# Nanobody variants against a HutD-family protein from Bacteroidales

Target sequence: MKIIRQEDYPTNAWAGGITREVFIYPESSSLAARNFDVRISSAVIDSTESRFSDFSGYTRYIMPLEGDIRLFIANREIRLKKAHPYKFSGSIPVCSANTPGAIDFNVIARDGTEVEVHIAADGDAFNTDRPAIVFALDNIEVNHTPLRRYDTALLSAPFHLSGGKAAIIRR

Starting nanobody, the binder (numbered sequentially, as is the target): QVQLVESGGGLVQPRGSLRLSCAASGFTDSIIKMSWYRQAPGKEREMVSTIYFRVYTTNYSDSVKGRFTISRDNAKNTVYLHMNSLKPEDTAVYYCNALTSSGSPWGQGTQVTVSS

Modelled complex:
Amino acid sequence: MKIIRQEDYPTNAWAGGITREVFIYPESSSLAARNFDVRISSAVIDSTESRFSDFSGYTRYIMPLEGDIRLFIANREIRLKKAHPYKFSGSIPVCSANTPGAIDFNVIARDGTEVEVHIAADGDAFNTDRPAIVFALDNIEVNHTPLRRYDTALLSAPFHLSGGKAAIIRR
Amino acid sequence: QVQLVESGGGLVQPRGSLRLSCAASGFTDSIIKMSWYRQAPGKEREMVSTIYFRVYTTNYSDSVKGRFTISRDNAKNTVYLHMNSLKPEDTAVYYCNALTSSGSPWGQGTQVTVSS
């Protein structure tokens, strides 16, 4: 099991905020090259409005971690809910509005990649042969190893979650 | 409302070090991030460094990366700028800024002068 503390995530400052890269696969891939299979990130959004970049060929998931975030897709308003990842195509035009300092969580996966994204709670156990990414939503333990809120555990063995919620991404 | 008070400025020789402090008071639970800016005479105010309160993320301008470090003391609502390897071009008034849920207040500034 590998633990990544939130202070160790690579960061990228942009005009409307700052993004932390939680995970990218393959390790040699990058956002700029668009050669990744899976990318997980979390942004602190200083601005109140944003337009999403085009990610044709990818599927996206987004949820708020803190604050309120709304999406505008085809003139419809979608109010995002905490602990409820919202799935959408990376090829569609999306605009957003948010409370200042909102924090989001994003998963971007190449179309056709078998990715599972869900929220787990205290006491949940997972039997997985697949690599799992565990992003702490609270102060939790994974197999009795403590994770602070917004830390990440990487593992490819069965695990048990206690103490709170986590986002689970399996590839 | 949040109020900010900078301190720690002064005269320092090249390659010297200095620590600036920004004490926040008032409704400090509303603070999203705190930043240091600087303004040299005849120049625009520019970002130096930022620290986010709820995600432990920091950012630095290219001109100060590797020389300056931003940190905070959660118990005292104080943010520090640790300045090392100071150069004459670092001479400026340094301002503290906070982004809050209700506004973006500034401190009064503290002068840093790097001169032989």
């Amino acid at each position: 099991m590998k633990i990544i503390r939130q202070e160790d995530y690579p960061t990228n400052a942009w005009a409307g905020g700052i993004t932390r890269e939680v995970f990218i696969y393959p390790e040699s891939s990058s956002l700029a090259a668009r050669n990744f299979d899976v990318r997980i990130s979390s942004a602190v959004i200083d601005s109140t409005e944003s337009r999403f970049s085009d990610f044709s060929g990818y599927t996206r998931y987004i949820m708020p971690l803190e604050g309120d975030i709304r999406l505008f897709i085809a003139n419809r308003e979608i109010r995002l809910k905490k602990a409820h990842p919202y799935k959408f195509s990376g090829s569609i035009p999306v605009c957003s509005a948010n409370t200042p300092g909102a924090i989001d969580f994003n998963v971007i996966a190449r179309d056709g990649t078998e990715v599972e994204v869900h929220i787990a709670a205290d006491g949940d156990a997972f039997n997985t042969d697949r690599p799992a990414i565990v992003f702490a939503l609270d102060n939790i333990e994974v197999n009795h190893t403590p994770l602070r809120r917004y830390d990440t555990a990487l593992l490819s063995a069965p695990f048990h979650l206690s103490g709170g919620k986590a986002a689970i991404i399996r590839r | 409302q949040v109020q900010l008070v900078e301190s720690g400025g002064g005269l320092v020789q090249p390659r010297g070090s200095l620590r600036l402090s920004c004490a926040a008071s008032g409704f400090t639970d509303s603070i999203i991030k705190m930043s240091w800016y600087r303004q040299a005479p005849g120049k625009e105010r520019e970002m130096v460094s930022t620290i986010y309160f709820r995600v432990y993320t920091t950012n630095y301008s290219d001109s100060v990366k590797g020389r300056f470090t931003i940190s905070r003391d959660n118990a005292k609502n104080t943010v520090y700028l640790h300045m090392n390897s100071l150069k004459p071009e670092d001479t400026a008034v340094y301002y503290c800024n906070a982004l809050t849920s209700s506004g973006s207040p500034w401190g009064q500034g503290t002068q840093v002068t790097v001169s032989s």

All structures and binding effects described here were computational predictions, not measurements.

## 1. p.Tyr52Lys

The CDR2 replacement p.Tyr52Lys was predicted to destabilize the complex severely. In the starting design, Tyr52 lay against target strand residues Ile18 and Val44 and hydrogen-bonded to target loop residue Asp46. With lysine, the nanobody could not be placed reliably. Although its charge might suit Asp46, a flexible lysine was probably a poor substitute for a ring covering nonpolar side chains. The starting sequence remained the working design.

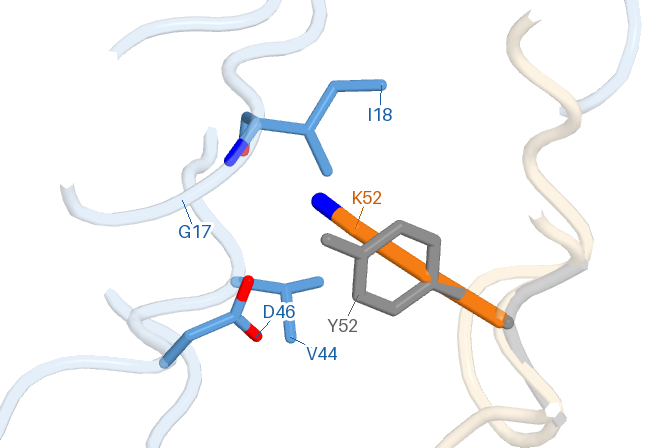
The p.Tyr52Lys variant laid onto the earlier pose, with the old side chain in gray, the new one in orange and target Gly17, Ile18, Val44 and Asp46 in blue. The close-ups each come from a single predicted structure, whose polar contacts are dashed; a bond that most other predictions lack is treated as absent in the text.

## 2. p.Ser101Arg

With p.Ser101Arg in CDR3, the nanobody was a better predicted binder. Ser101 had made no persistent contact with the target, and the longer arginine only grazed target Pro100. Elsewhere, binder Arg54 came near the similarly charged target Arg149, which would not be expected to help. These contacts did not explain the gain. Arg101 entered the working design.

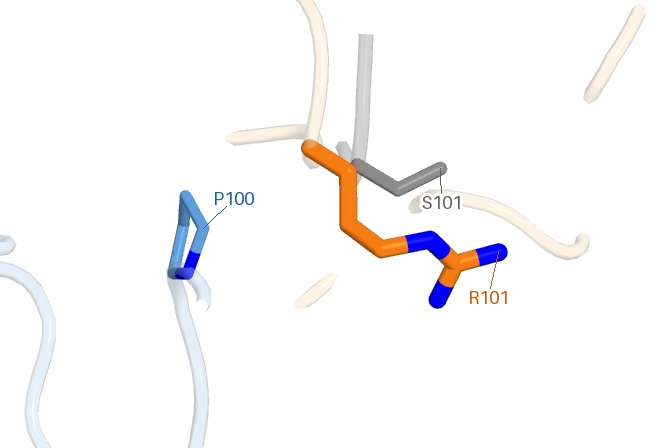
The p.Ser101Arg replacement beside target Pro100.

## 3. p.Tyr52His

The p.Tyr52His variant was a much poorer predicted binder and was discarded. No dependable binding arrangement emerged. Histidine is aromatic and can form hydrogen bonds, but it is shorter and more polar than tyrosine, so it may have been unable to cover target Ile18 and Val44 while reaching Asp46.

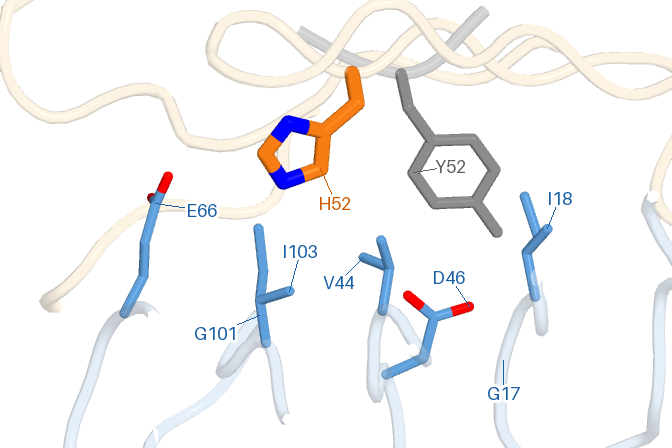
The p.Tyr52His replacement with surrounding target residues, including Ile18, Val44 and Asp46.

## 4. p.Tyr56Val

Introducing p.Tyr56Val into CDR2 was predicted to stabilize the complex. Tyr56 had formed a backbone hydrogen bond to target Gln6 and touched target Gln6, Glu7 and Arg148. Valine gave up Arg148 but kept the hydrogen bond and the contacts with Gln6 and Glu7, both in a helix. The ring thus appeared dispensable, and a compact side chain may have fitted more easily. Val56 was carried forward.

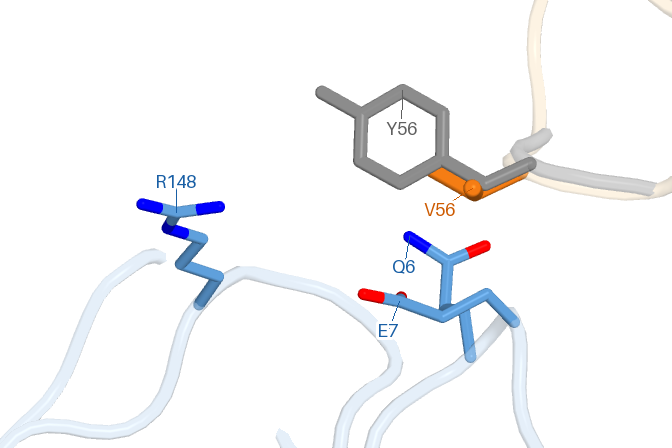
The p.Tyr56Val replacement near target Gln6, Glu7 and Arg148.

## 5. p.Ile32Tyr

In CDR1, p.Ile32Tyr was predicted to destabilize the complex greatly. Tyrosine touched target Pro100 and Gly101, as isoleucine had, while binder Thr57 lost its contact with target Ile18. The bulky ring may have nudged the nanobody out of its best fit, although so small a change in contacts did not account for the size of the effect. The working design kept Ile32.

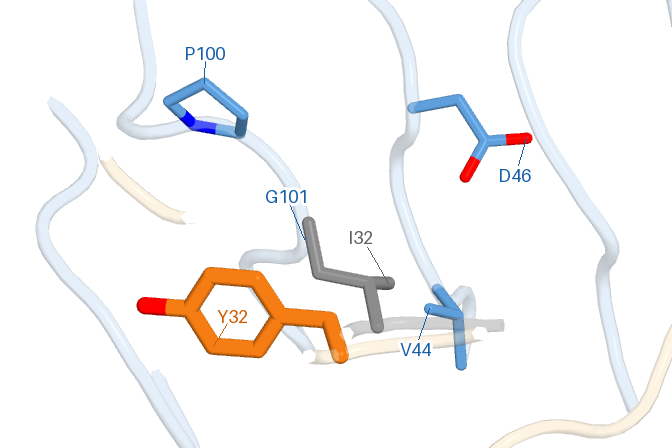
The p.Ile32Tyr replacement with target Val44, Asp46, Pro100 and Gly101.

## 6. p.Thr57Tyr

The CDR2 replacement p.Thr57Tyr gave a better predicted binder. Threonine had contacted target Ile18 and Arg20, whereas tyrosine rested on Ile18 and Thr11. Binder Tyr52 also settled against target Asp46, and binder Asn59 no longer touched Ile18. The broad ring plausibly covered the nonpolar parts of these strand residues better than threonine could. Tyr57 joined Val56 and Arg101 in the working design.

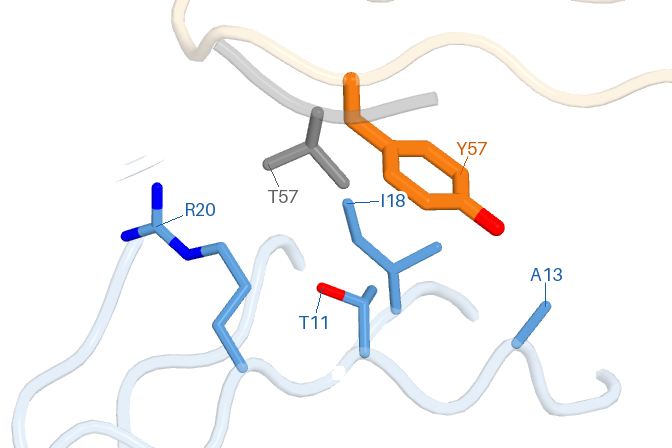
The p.Thr57Tyr replacement alongside target Thr11, Ala13, Ile18 and Arg20.

## 7. p.Val55His

For p.Val55His, also in CDR2, the prediction was a strongly destabilized complex. Val55 had nestled against target Arg20, Val44 and Tyr150, and the histidine variant had no well-defined position on the target. A small hydrocarbon side chain suits a site formed by a valine, an aromatic ring and the aliphatic stem of an arginine, and imidazole was probably too large or too polar. Val55 was retained.

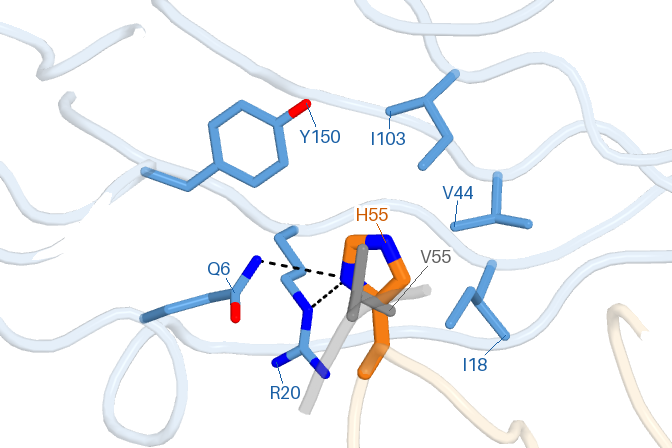
The p.Val55His replacement among target residues including Arg20, Val44 and Tyr150.

## 8. p.Tyr52Val

The p.Tyr52Val variant was a far poorer predicted binder than the working design and was set aside. Its placement on the target was uncertain. Valine is nonpolar, like target Ile18 and Val44, but it presumably left much of the tyrosine's space empty, and its side chain could not hydrogen-bond to target Asp46.

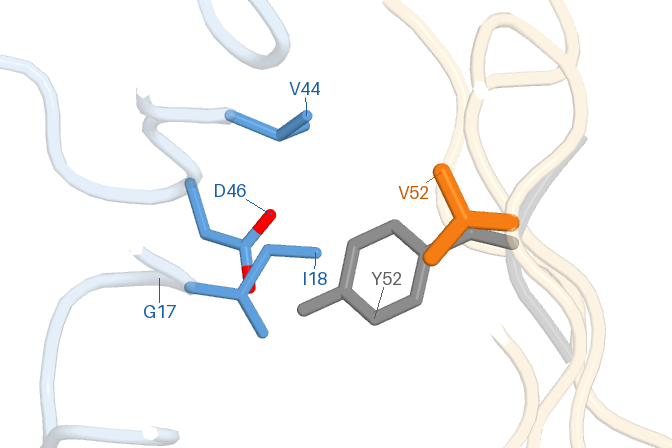
The p.Tyr52Val replacement with target Gly17, Ile18, Val44 and Asp46.

## 9. p.Ile32Thr/p.Ser104Asn

Together, p.Ile32Thr/p.Ser104Asn were predicted to stabilize the complex. In CDR1, Thr32 kept the isoleucine's contact with target Gly101 but withdrew from Pro100, which binder Leu99 now touched. Neither serine nor asparagine at CDR3 position 104 engaged the target consistently. A smaller residue 32 may have let Leu99 approach, an idea consistent with the poor result for bulky Tyr32, but neither replacement was examined alone. Both were added to the working design.

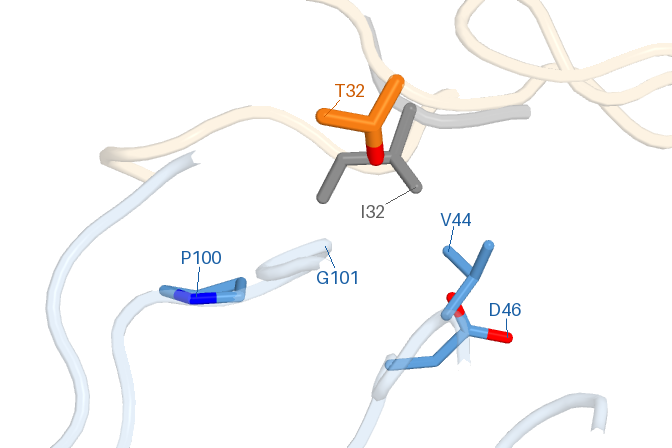
The p.Ile32Thr replacement near target Val44, Asp46, Pro100 and Gly101.

## 10. p.Val55Asn/p.Arg101Leu

The double replacement p.Val55Asn/p.Arg101Leu produced a much poorer predicted binder, and neither change was kept. The complex could not be modelled with confidence. Val55 had occupied the site formed by target Arg20, Val44 and Tyr150, whereas binder Arg101 had only brushed target Pro100. A polar amide at position 55 therefore seemed the likelier cause, although the two effects could not be separated.

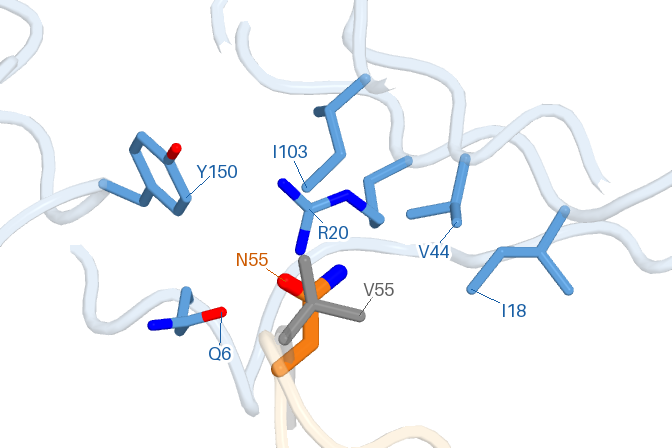
The p.Val55Asn replacement, laid onto the earlier pose, with target residues including Arg20, Val44 and Tyr150.

## 11. p.Tyr52Arg/p.Arg54Ser

Combining p.Tyr52Arg/p.Arg54Ser in CDR2 was predicted to destabilize the complex severely. No trustworthy docking resulted. The pair removed both the ring that met target Ile18, Val44 and Asp46 and the arginine that formed a salt bridge with target Glu66. Any relief of repulsion from target Arg149 apparently did not compensate. Because losing Tyr52 alone had been so damaging, the variant did not establish the value of Arg54. The working design was unchanged.

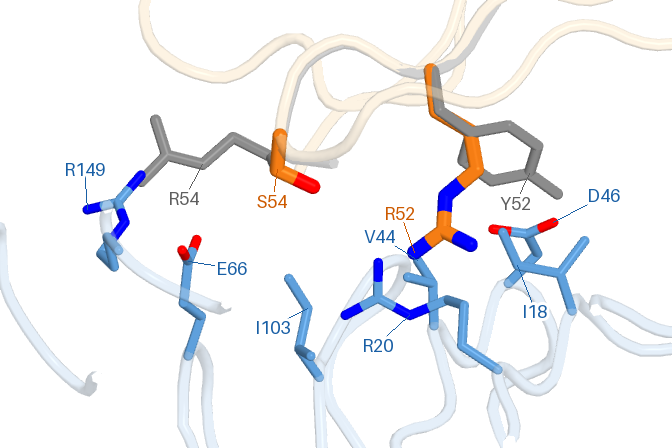
The p.Tyr52Arg/p.Arg54Ser variant laid onto the earlier pose, with target residues including Ile18, Val44, Asp46, Glu66 and Arg149.

## 12. p.Lys33Phe

With p.Lys33Phe in CDR1, the nanobody was a far poorer predicted binder. Lys33 had formed a salt bridge with target Asp46, whereas phenylalanine merely touched that residue. The nanobody shifted on the target, separating binder Leu99 from target Pro100 and binder Arg54 from target Arg149. Setting a nonpolar ring against the carboxylate, in place of a positive charge, was the probable source of the loss. Lys33 was kept.

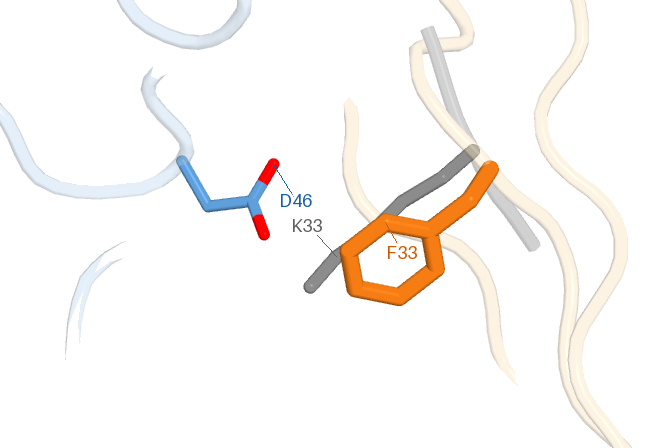
The p.Lys33Phe replacement beside target Asp46.

## 13. p.Lys33Trp

The p.Lys33Trp replacement was predicted to destabilize the complex and was not adopted. Tryptophan touched target Asp46 and hydrogen-bonded to it, but the salt bridge was gone, and binder Tyr52 lost both its hydrogen bond and its packing with Asp46. Binder Arg54 moved away from target Arg149 and gained a hydrogen bond to the backbone of target Gly101. The indole's ability to donate a hydrogen bond may explain why the penalty was milder than with phenylalanine.

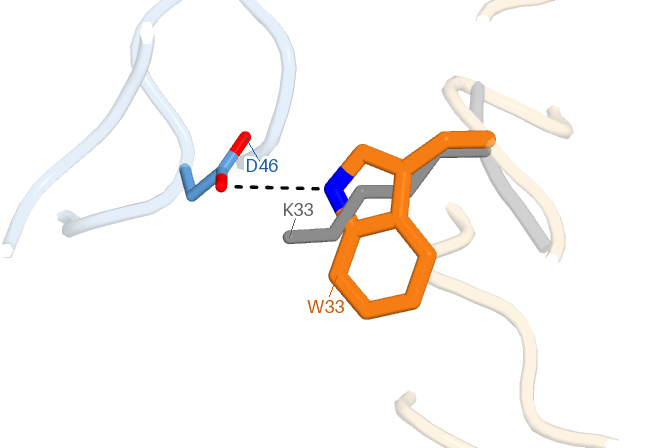
The p.Lys33Trp replacement beside target Asp46.

## 14. p.Leu99His

In CDR3, p.Leu99His yielded a poorer predicted binder. Leucine had leaned against target Asp46 and Pro100, but histidine maintained no contact with the target, and binder Tyr52 ceased to pack against Asp46. The aliphatic side chain probably fitted the proline ring better and may also have supported the arrangement around Asp46. Leu99 stayed in the working design.

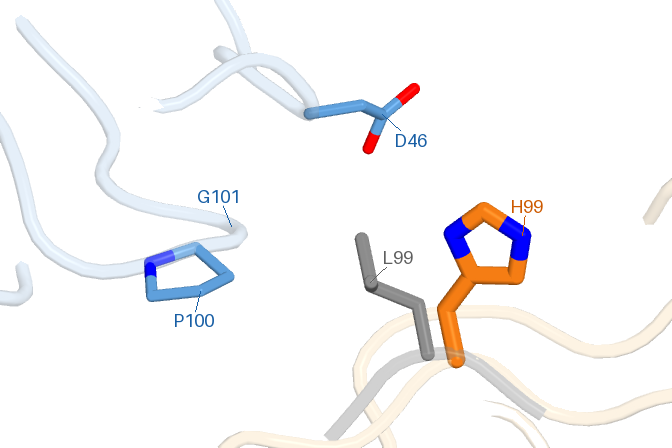
The p.Leu99His replacement with target Asp46, Pro100 and Gly101.

## 15. p.Tyr52Ile

The p.Tyr52Ile variant was a much poorer predicted binder and was dropped. Isoleucine preserved the contacts with target Ile18 and Val44 but neither touched nor hydrogen-bonded to Asp46. Binder Arg54 gained contact with target Ile103 and left the vicinity of Arg149. Nonpolar contact alone thus seemed insufficient. Taken with the lysine, histidine and valine variants, the result suggested that the site needed both the broad ring of tyrosine and the reach of its hydroxyl group.

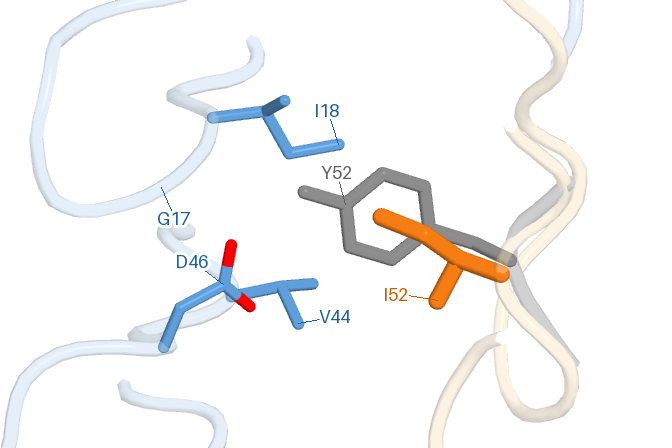
The p.Tyr52Ile replacement with target Gly17, Ile18, Val44 and Asp46.

## 16. p.Val56Ile

Replacement p.Val56Ile left the predicted stability of the complex essentially unchanged. Like valine, isoleucine made the backbone hydrogen bond to target Gln6 and lay against Gln6 and Glu7. Its extra carbon found no new partner, and a backbone interaction would be expected to tolerate so conservative a change. The working design retained Val56.

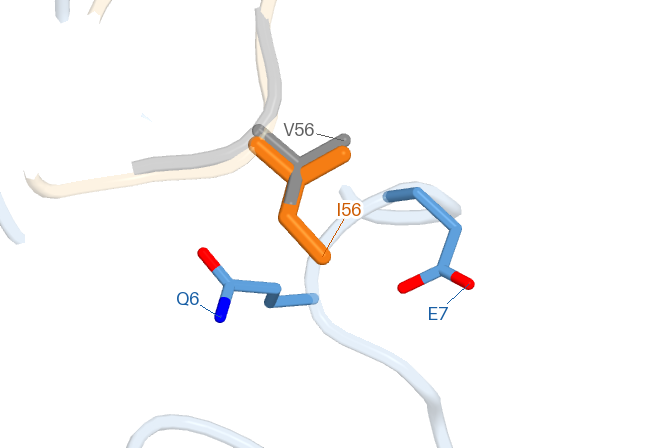
The p.Val56Ile replacement next to target Gln6 and Glu7.

## 17. p.Lys33Asn

Introducing p.Lys33Asn was predicted to destabilize the complex. The shorter, neutral asparagine hydrogen-bonded to target Asp46 but reproduced neither the packing nor the salt bridge of lysine. As with tryptophan, a hydrogen bond appeared to make up only partly for the missing charge. Lys33 remained in place.

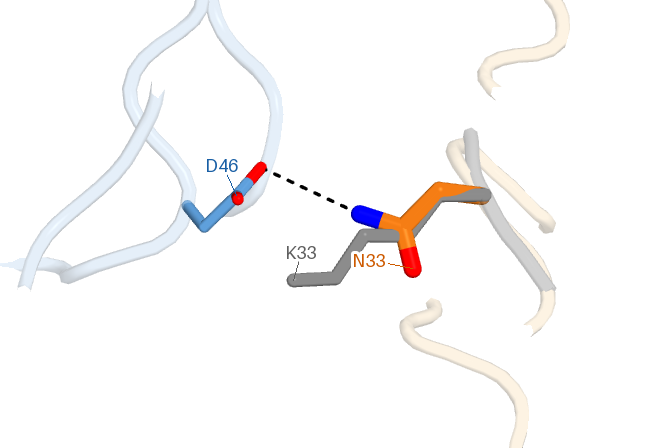
The p.Lys33Asn replacement beside target Asp46.

## 18. p.Val55Asn/p.Arg101Phe

The p.Val55Asn/p.Arg101Phe variant was a far poorer predicted binder and was not carried forward. Its binding geometry remained unresolved. Asn55 had now fared badly with either leucine or phenylalanine at binder position 101, as had His55 on its own. This pointed to the loss of valine against target Arg20, Val44 and Tyr150, although both double variants also lacked Arg101, whose removal may have contributed.

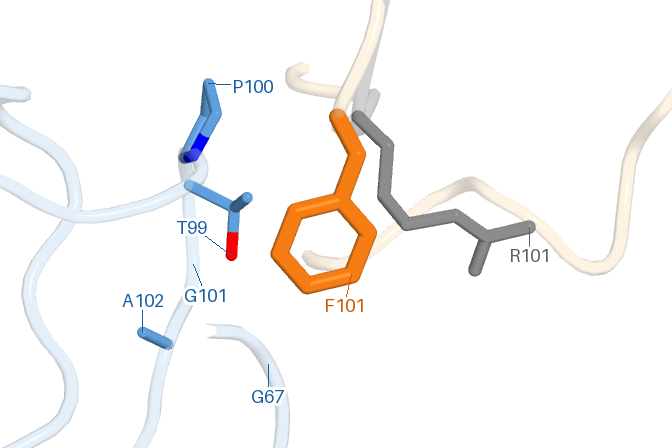
The p.Arg101Phe replacement, laid onto the earlier pose, near target Gly67, Thr99, Pro100, Gly101 and Ala102.

## Final design and what the target favored

The best design was variant 9, which carried p.Ile32Thr/p.Tyr56Val/p.Thr57Tyr/p.Ser101Arg/p.Ser104Asn relative to the starting nanobody. It was a far better predicted binder than the start, and its interface was modelled with confidence.

Final sequence: QVQLVESGGGLVQPRGSLRLSCAASGFTDSITKMSWYRQAPGKEREMVSTIYFRVVYTNYSDSVKGRFTISRDNAKNTVYLHMNSLKPEDTAVYYCNALTRSGNPWGQGTQVTVSS

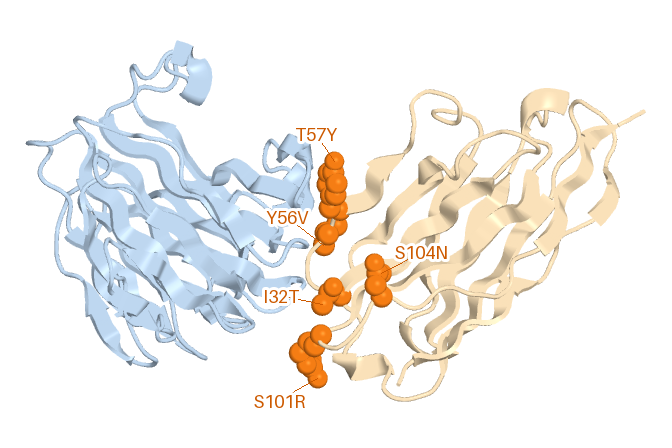
The whole final complex, with the target in pale blue, the binder in pale orange and side chains differing from the start as orange spheres.

The predictions favored an interface built around CDR2 of the binder. Position 52 called for tyrosine, covering target Ile18 and Val44 and hydrogen-bonding to Asp46. Position 55 favored a small nonpolar valine against target Arg20, Val44 and Tyr150. Target Asp46 was best served by the positive charge of binder Lys33, with binder Leu99 alongside, reaching to target Pro100. Binder Arg54 paired with target Glu66, although its contribution was never isolated.

Around this core, the predictions favored tyrosine at binder position 57, over target Thr11 and Ile18, and valine or isoleucine at position 56, against target Gln6 and Glu7. Binder Arg101 helped for reasons that remained unclear, and Thr32 and Asn104 were supported only as a pair. The changes to avoid, by these predictions, were smaller or charged residues at binder position 52, larger or polar ones at 55, neutral ones at 33, a bulky ring at 32 and histidine at 99.